The surface covered by the binder lay across strands and helices of a PqqD family protein from candidate-phyla bacteria. It offered exposed strand backbone, a patch of hydrophobic side chains and several acidic and polar groups. The binder was a 119-residue nanobody, numbered here sequentially along its chain, as is the target. Every structure and binding effect described here was calculated, and none was measured.

Target sequence: MEESFKPRISCRFKIRQDIESWIGFFETRGVLTFNEAGAFIAGQMEGGKTIRQIGEAAKDRFPNMEDPMNEVISIAEQLKEAGLFE

Starting nanobody: QVQLVESGGGLVQAGGSLRLSCGASGTSVTLLSVGWYRQASGKQRELVASIDTRGRTDYADSVKGRFTISRDNAKNTVYLQMNSLKPEDTAVYYCKAERRGRFIRTDYWGQGTQVTVSS

The two are predicted to dock like this:
Amino acid sequence: MEESFKPRISCRFKIRQDIESWIGFFETRGVLTFNEAGAFIAGQMEGGKTIRQIGEAAKDRFPNMEDPMNEVISIAEQLKEAGLFE
Amino acid sequence: QVQLVESGGGLVQAGGSLRLSCGASGTSVTLLSVGWYRQASGKQRELVASIDTRGRTDYADSVKGRFTISRDNAKNTVYLQMNSLKPEDTAVYYCKAERRGRFIRTDYWGQGTQVTVSS
Repeated sequence: MEESFKPRISCRFKIRQDIESWIGFFETRGVLTFNEAGAFIAGQMEGGKTIRQIGEAAKDRFPNMEDPMNEVISIAEQLKEAGLFE
Repeated sequence: QVQLVESGGGLVQAGGSLRLSCGASGTSVTLLSVGWYRQASGKQRELVASIDTRGRTDYADSVKGRFTISRDNAKNTVYLQMNSLKPEDTAVYYCKAERRGRFIRTDYWGQGTQVTVSS
């Protein structure tokens, strides 16, 4: 996935905070769970930011994150394969 | 997008065999930890067998030695070979695939396939 790509999560996908996790359900009989960092990263995927910009935001918010760019790409690939991008 | 389709269920006599298939599309099964679950009428869904991304397997005590889970990467499919079937194996069988990352986990479920074992 290219660093210049601008991911946009579908507005039909709803995320609910539950206890210490963020949970989303989607029509393909799937359940998606984030921790706090994952929820922050996914929340940046509104169509206006590149993978690189999201990685920079993740590094700023979570300065101890190892390799933020790869984690953003990993999350984006999983969201793409779940069919959750517009 | 990822989809899981179970097949291979049906009616079989006690002592018989069936092979269930969980065909994956939209991702590689090499990235997935896959489990077979079953739910008999009126009972809770239970894990029957699992295979992780490294190929390590695990089985419920009730099926050890009779059931074998395997993965065929070329066919993008996970199998459950069920031998020496008993009436108590009667259930709807579901495959569940887990795509796990450090910050995200995605679980996928198939629609299920009915297995009925007659005495």

The nanobody's CDR3 loop made most of the contacts, pairing its backbone with the target's Val31, Thr33 and Asn35. Each design below was compared with the parent sequence, meaning the best one up to that point. Edited residues always belong to the binder, and the partners they touch belong to the target.

The first design combined F103A and I104M. Phe103 had rested against Asn35, Ala37, Met65, Glu71 and Ile75, and Ile104 against Leu32, Phe34, Ile75, Gln78 and Leu79. Computed binding was essentially unchanged, so the parent sequence stayed. Met104 touched the same residues as isoleucine, while Ala103 kept only the backbone hydrogen bond to Asn35. The aromatic ring may therefore have contributed less than its contacts implied.

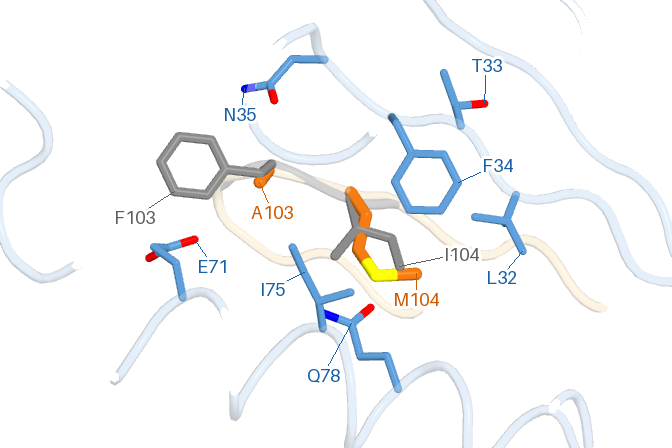
F103A and I104M near the target's Phe34, Asn35, Glu71 and Ile75, with old side chains gray, new ones orange and target residues blue. Here and below, any dashes link polar atoms that lie close in one sampled model; the text goes by what most predictions agree on, which may be fewer bonds.

F103Y added a hydroxyl to that same ring, and R105K replaced an arginine whose backbone bonded to Thr33. The modelled interaction was about as strong as before, and neither edit was kept. Tyr103 reproduced the phenylalanine's contacts, and Lys105 retained the backbone bond while leaning on Thr33, as might be expected of conservative substitutions.

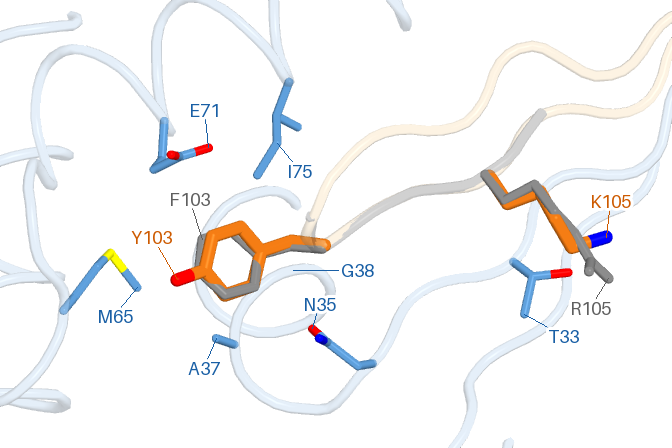
F103Y and R105K with the target's Thr33, Asn35, Met65 and Glu71.

Next came R99L and Y108A. Arg99 had lain against Gln78 and formed a salt bridge with Glu81, while Tyr108 covered Phe26 and Ala82. The calculation strongly disfavored the pair and found no reliable binding arrangement. Losing a charge pair and an aromatic contact together was probably too costly, though their shares could not be separated.

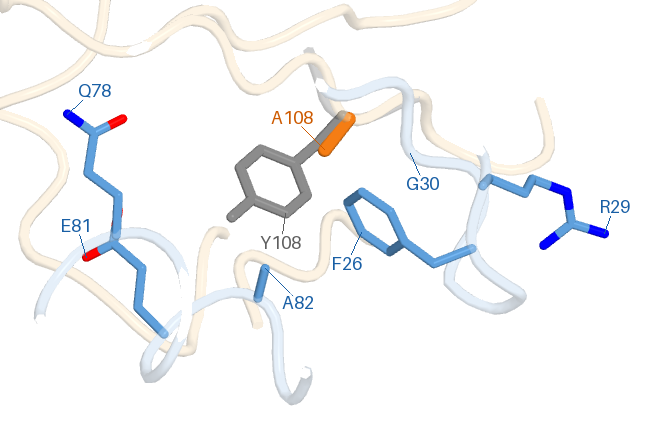
Y108A, laid onto the parent's pose, near the target's Phe26, Glu81 and Ala82.

R99Y and R102Y replaced the arginines that formed salt bridges with Glu81 and Glu71, respectively. This design was predicted to bind far more weakly, and its placement on the target was uncertain. Tyrosine can donate a hydrogen bond, but it lacks the positive charge that likely suited these glutamates.

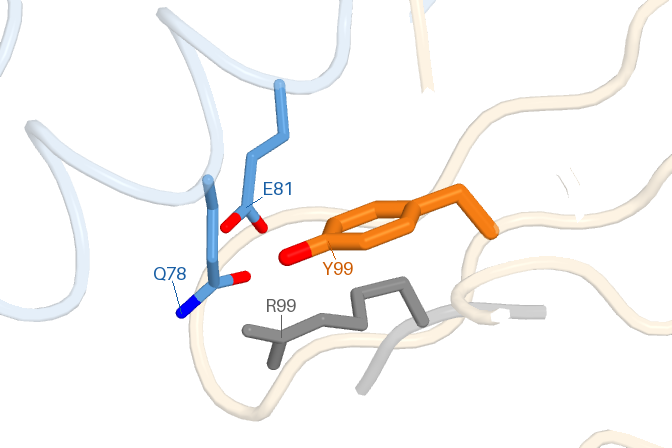
R99Y beside the target's Gln78 and Glu81.

R99D changed the partner of Glu81 again, this time alongside D107T, at a residue whose backbone bonded to Val31. Computed binding fell sharply, leaving no dependable model of the complex. An aspartate at 99 could repel Glu81, although the threonine may also have contributed.

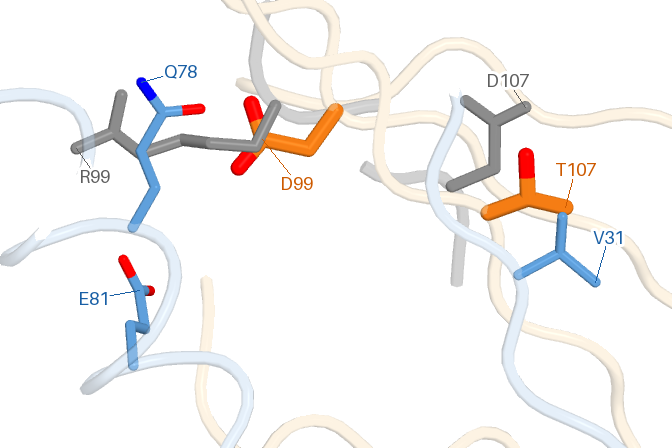
R99D and D107T with the target's Val31, Gln78 and Glu81.

The following design paired L32H, at a CDR1 leucine with no steady target contact, with F103Y, at the ring lying between Asn35, Met65 and Glu71. It was predicted to bind more tightly and became the parent sequence. His32 made no steady contact either, and Tyr103 kept the ring's contacts except Ile75. Elsewhere, the binder's Thr106 gained a hydrogen bond to Gln78, while its Arg102 let go of Glu71. Since F103Y had appeared in a neutral pair, the histidine may have helped indirectly, but the contacts did not clearly explain the gain.

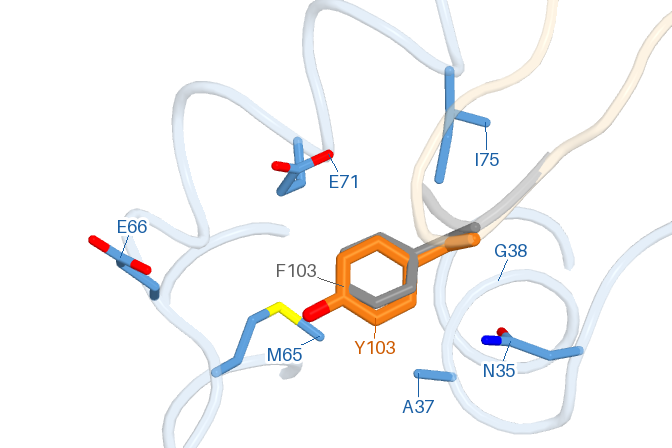
F103Y among the target's Asn35, Ala37, Met65 and Glu71.

G101S gave a side chain to a glycine without a steady partner, and R102K replaced an arginine that now formed a salt bridge with Glu66. The calculation showed no real preference, and the parent sequence was retained. Ser101 hydrogen-bonded to Gln78, while Lys102 kept a backbone bond to Asn35 but lost the salt bridge. The gain and loss may have cancelled.

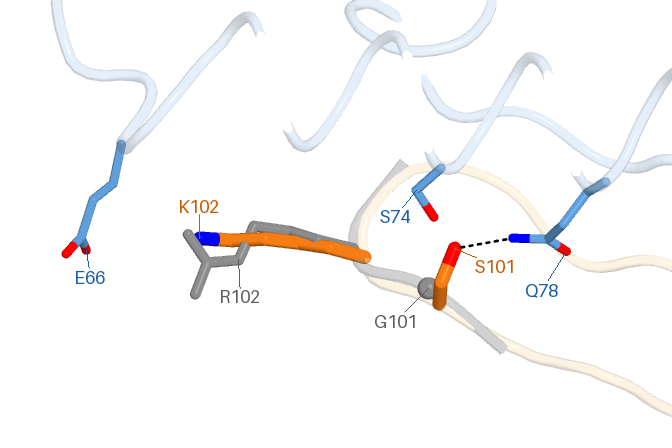
G101S and R102K near the target's Glu66, Ser74 and Gln78.

D58E altered a CDR2 residue with no steady contact, while I104A shortened a side chain that touched the target's Leu32, Phe34, Ile75 and Gln78. The modelled interaction got stronger, and both edits were carried forward. Glu58 stayed out of contact, whereas Ala104 touched Phe34 and made a backbone hydrogen bond to Gln78. The binder's His32 now bonded to Glu81, and its Arg102 regained Glu71. A smaller residue at 104 may have let the loop settle differently, though neither edit was tested alone.

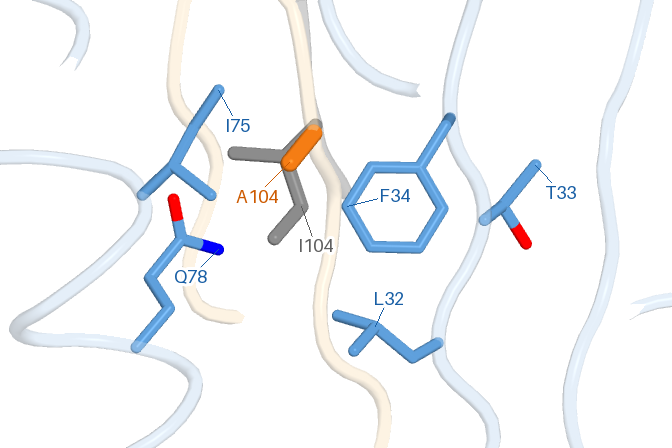
I104A facing the target's Leu32, Phe34, Ile75 and Gln78.

Y103T removed the ring from Asn35, Ala37, Met65 and Glu71, and D107S changed the residue paired with Val31. Computed binding went down. Both backbone bonds survived and Thr103 hydrogen-bonded to Glu71, but the binder lost the Arg102 salt bridge to Glu71 and the Ala104 bond to Gln78. Those neighboring losses may have outweighed the new bond.

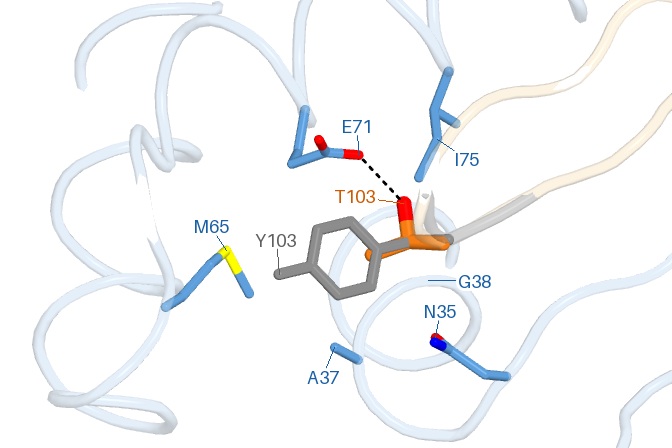
Y103T near the target's Asn35, Ala37, Met65 and Glu71.

A104G took away the methyl group touching Phe34, and D107N neutralized the aspartate opposite Val31. The pair was heavily disfavored by the calculation, with no trustworthy bound structure. Glycine may have left the loop too flexible, or the aspartate may have had a role beyond its backbone bond.

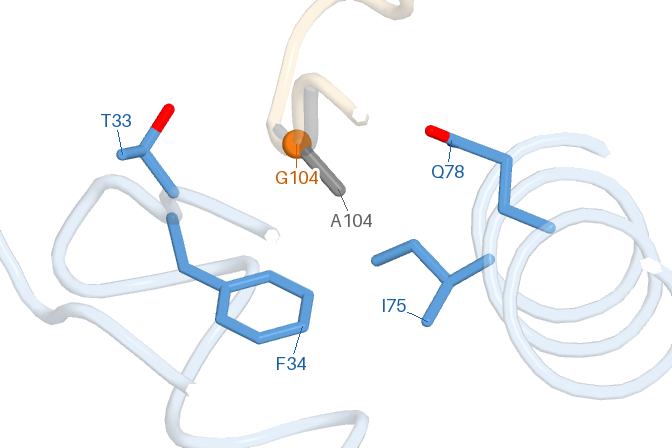
A104G next to the target's Thr33, Phe34, Ile75 and Gln78.

T106Y and D107F placed two rings side by side. Thr106 had touched the target's Phe26 and Leu32 and bonded to Gln78, while Asp107 paired with Val31. The modelled interaction became much weaker, and the binder could not be placed with confidence. The added bulk may have disturbed the close pairing with the target's strand.

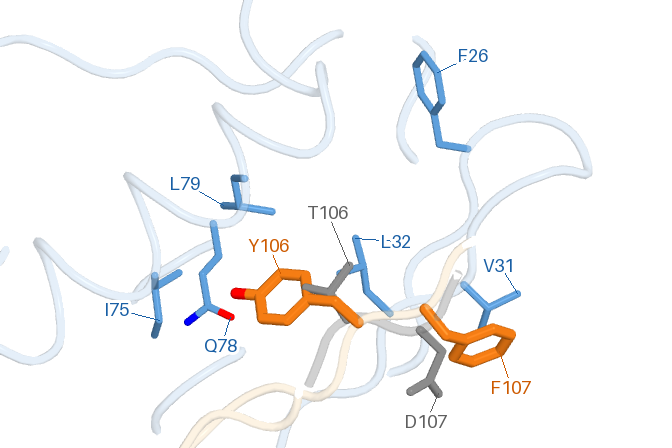
T106Y and D107F near the target's Phe26, Val31, Leu32 and Gln78.

R99S shortened the arginine that reached Gln78 and Glu81, together with R105K opposite Thr33. Weaker binding was predicted. Lys105 kept its backbone bond and Ser99 made one to Gln78, but Glu81 lost both its salt bridge and its bond to the binder's His32. Because R105K had earlier been tolerated, the missing Arg99 was the likelier cause.

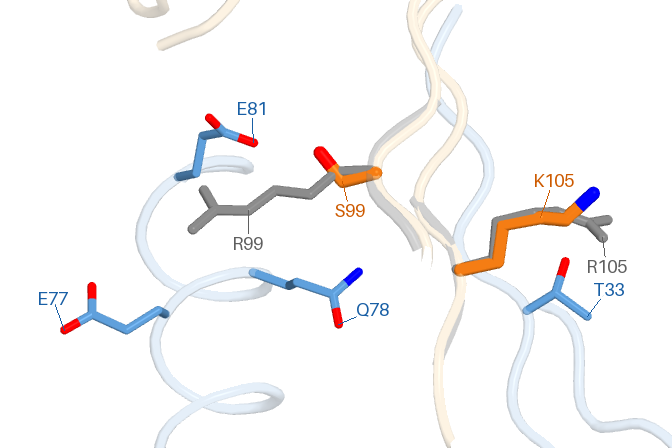
R99S and R105K with the target's Thr33, Gln78 and Glu81.

Y103R replaced the ring beside Met65 and Glu71, and T106F replaced the threonine that bonded to Gln78. Computed binding dropped steeply. Arg103 formed a salt bridge with Glu71, and Phe106 lay against the target's Leu32, Gln78, Leu79 and Ala82. However, the hydroxyl bond to Gln78 disappeared, as did the binder's His32 bond to Glu81 and Arg102 bridge to Glu66. The new contacts apparently could not make up for those displaced.

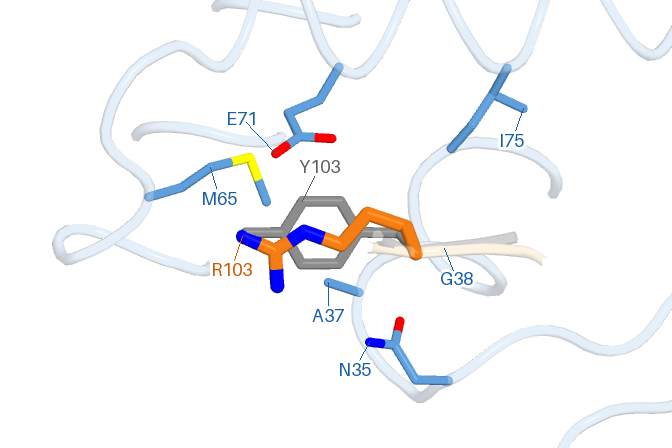
Y103R among the target's Asn35, Ala37, Glu71 and Ile75.

Y103T and T106F changed the same two residues, the tyrosine by Glu71 and the threonine by Gln78. This design was also disfavored, though less severely. Thr103 hydrogen-bonded to Glu71, while Phe106 again lacked the bond to Gln78, and the binder's His32 again lost Glu81. With Phe106 common to both designs, the calculation preferred threonine to arginine at 103, despite arginine's salt bridge.

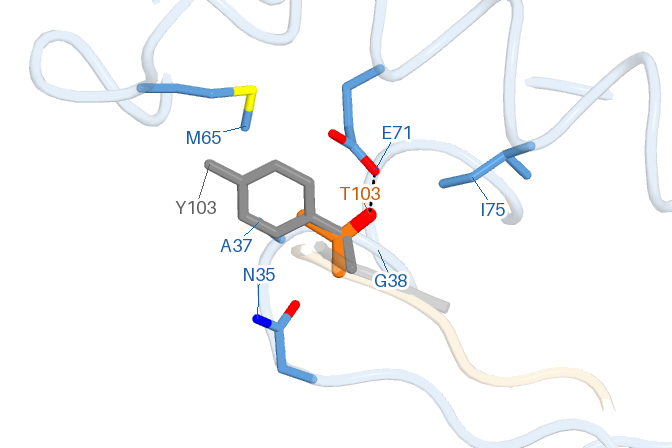
Y103T with the target's Asn35, Ala37, Glu71 and Ile75.

R99N replaced the charged partner of Glu81, and Y103I replaced the ring over Asn35 and Met65. The design was predicted to bind much more weakly and gave no convincing complex. The loss matched the other designs lacking Arg99, so it said little about isoleucine itself.

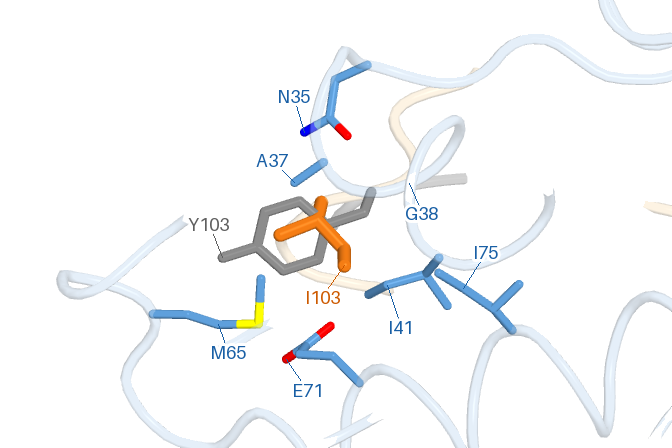
Y103I near the target's Asn35, Ala37, Met65 and Glu71.

G101S, at a glycine that only grazed Ser74 and Gln78, was then combined with Y103N, at the tyrosine touching Asn35, Ala37, Met65 and Glu71. Computed binding went up, making this the new parent sequence. Ser101 bonded to Gln78, and Asn103 added hydrogen bonds to Asn35 and Glu71 while keeping its backbone pairing. The binder's Arg102 lost Glu66 but held Glu71. Together, the two small polar side chains seemed to match this polar rim better than glycine and a ring had.

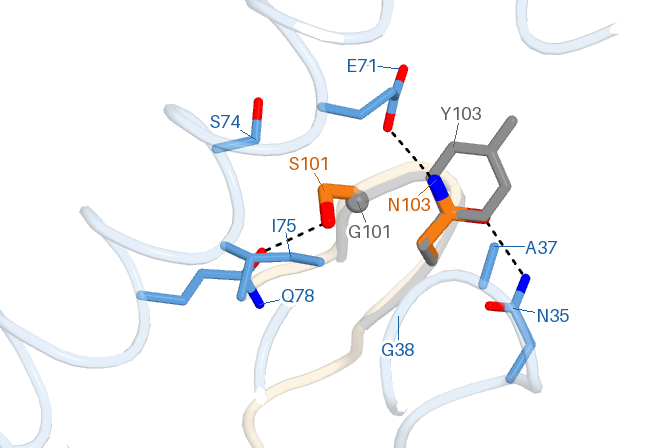
G101S and Y103N with the target's Asn35, Glu71, Ser74 and Gln78.

R99Y and Y108K both changed partners of Glu81: Arg99 supplied the salt bridge, and Tyr108 now hydrogen-bonded to it while covering Phe26. The calculation disfavored this design by a wide margin and did not settle on a binding mode. A positive charge at 108 evidently did not substitute for the original arrangement.

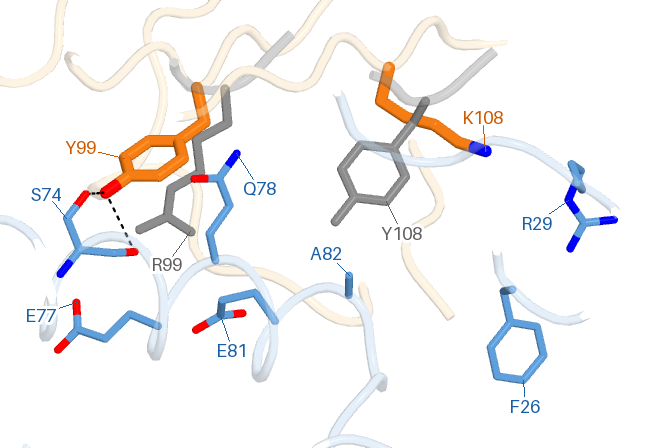
R99Y and Y108K near the target's Phe26, Gln78, Glu81 and Ala82.

R102H changed the arginine bridging to Glu71, and R105Y the one paired with Thr33. The modelled interaction got far weaker. His102 made a hydrogen bond to Glu71 in place of the salt bridge, Tyr105 kept its backbone bond and leaned on Thr33, and the binder's Ala104 lost its bond to Gln78. Removing two positive charges near an acidic surface may have mattered, since the contact changes alone seemed modest for such a drop.

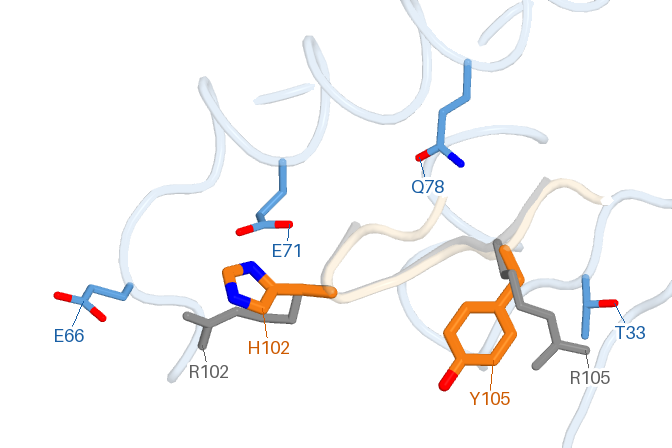
R102H and R105Y with the target's Thr33, Glu66, Glu71 and Gln78.

The best design overall carried L32H, D58E, G101S, F103N and I104A. It was predicted to bind far more tightly than the starting nanobody, with a confidently modelled interface.

Final nanobody: QVQLVESGGGLVQAGGSLRLSCGASGTSVTLHSVGWYRQASGKQRELVASIDTRGRTEYADSVKGRFTISRDNAKNTVYLQMNSLKPEDTAVYYCKAERRSRNARTDYWGQGTQVTVSS

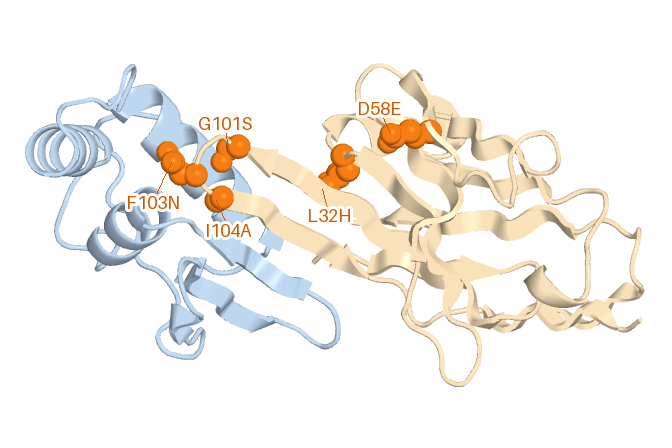
The final complex, with the target pale blue, the binder pale orange and side chains that differ from the start shown as orange spheres.

Taken together, the predictions favored a CDR3 whose backbone paired with the target's strand at binder positions 103, 105 and 107, extended by the framework's Trp109. They favored surrounding the target's Glu81 with the binder's Arg99, Tyr108, His32 and Thr27, and keeping a positive residue at 102 near Glu71. Small polar side chains suited the rim: Ser101 and Thr106 toward Gln78, and Asn103 toward Asn35 and Glu71. Alanine was enough at 104 against Phe34, while Tyr108 covered Phe26.

The predictions argued against replacing Arg99, Asp107 or Tyr108, putting a ring at 106 or glycine at 104, and removing the positive charges at 102 and 105 together. Because edits came in pairs, these warnings were firmest where they recurred, above all at Arg99. In the models, this target rewarded well-placed hydrogen bonds and charges more than added hydrophobic bulk.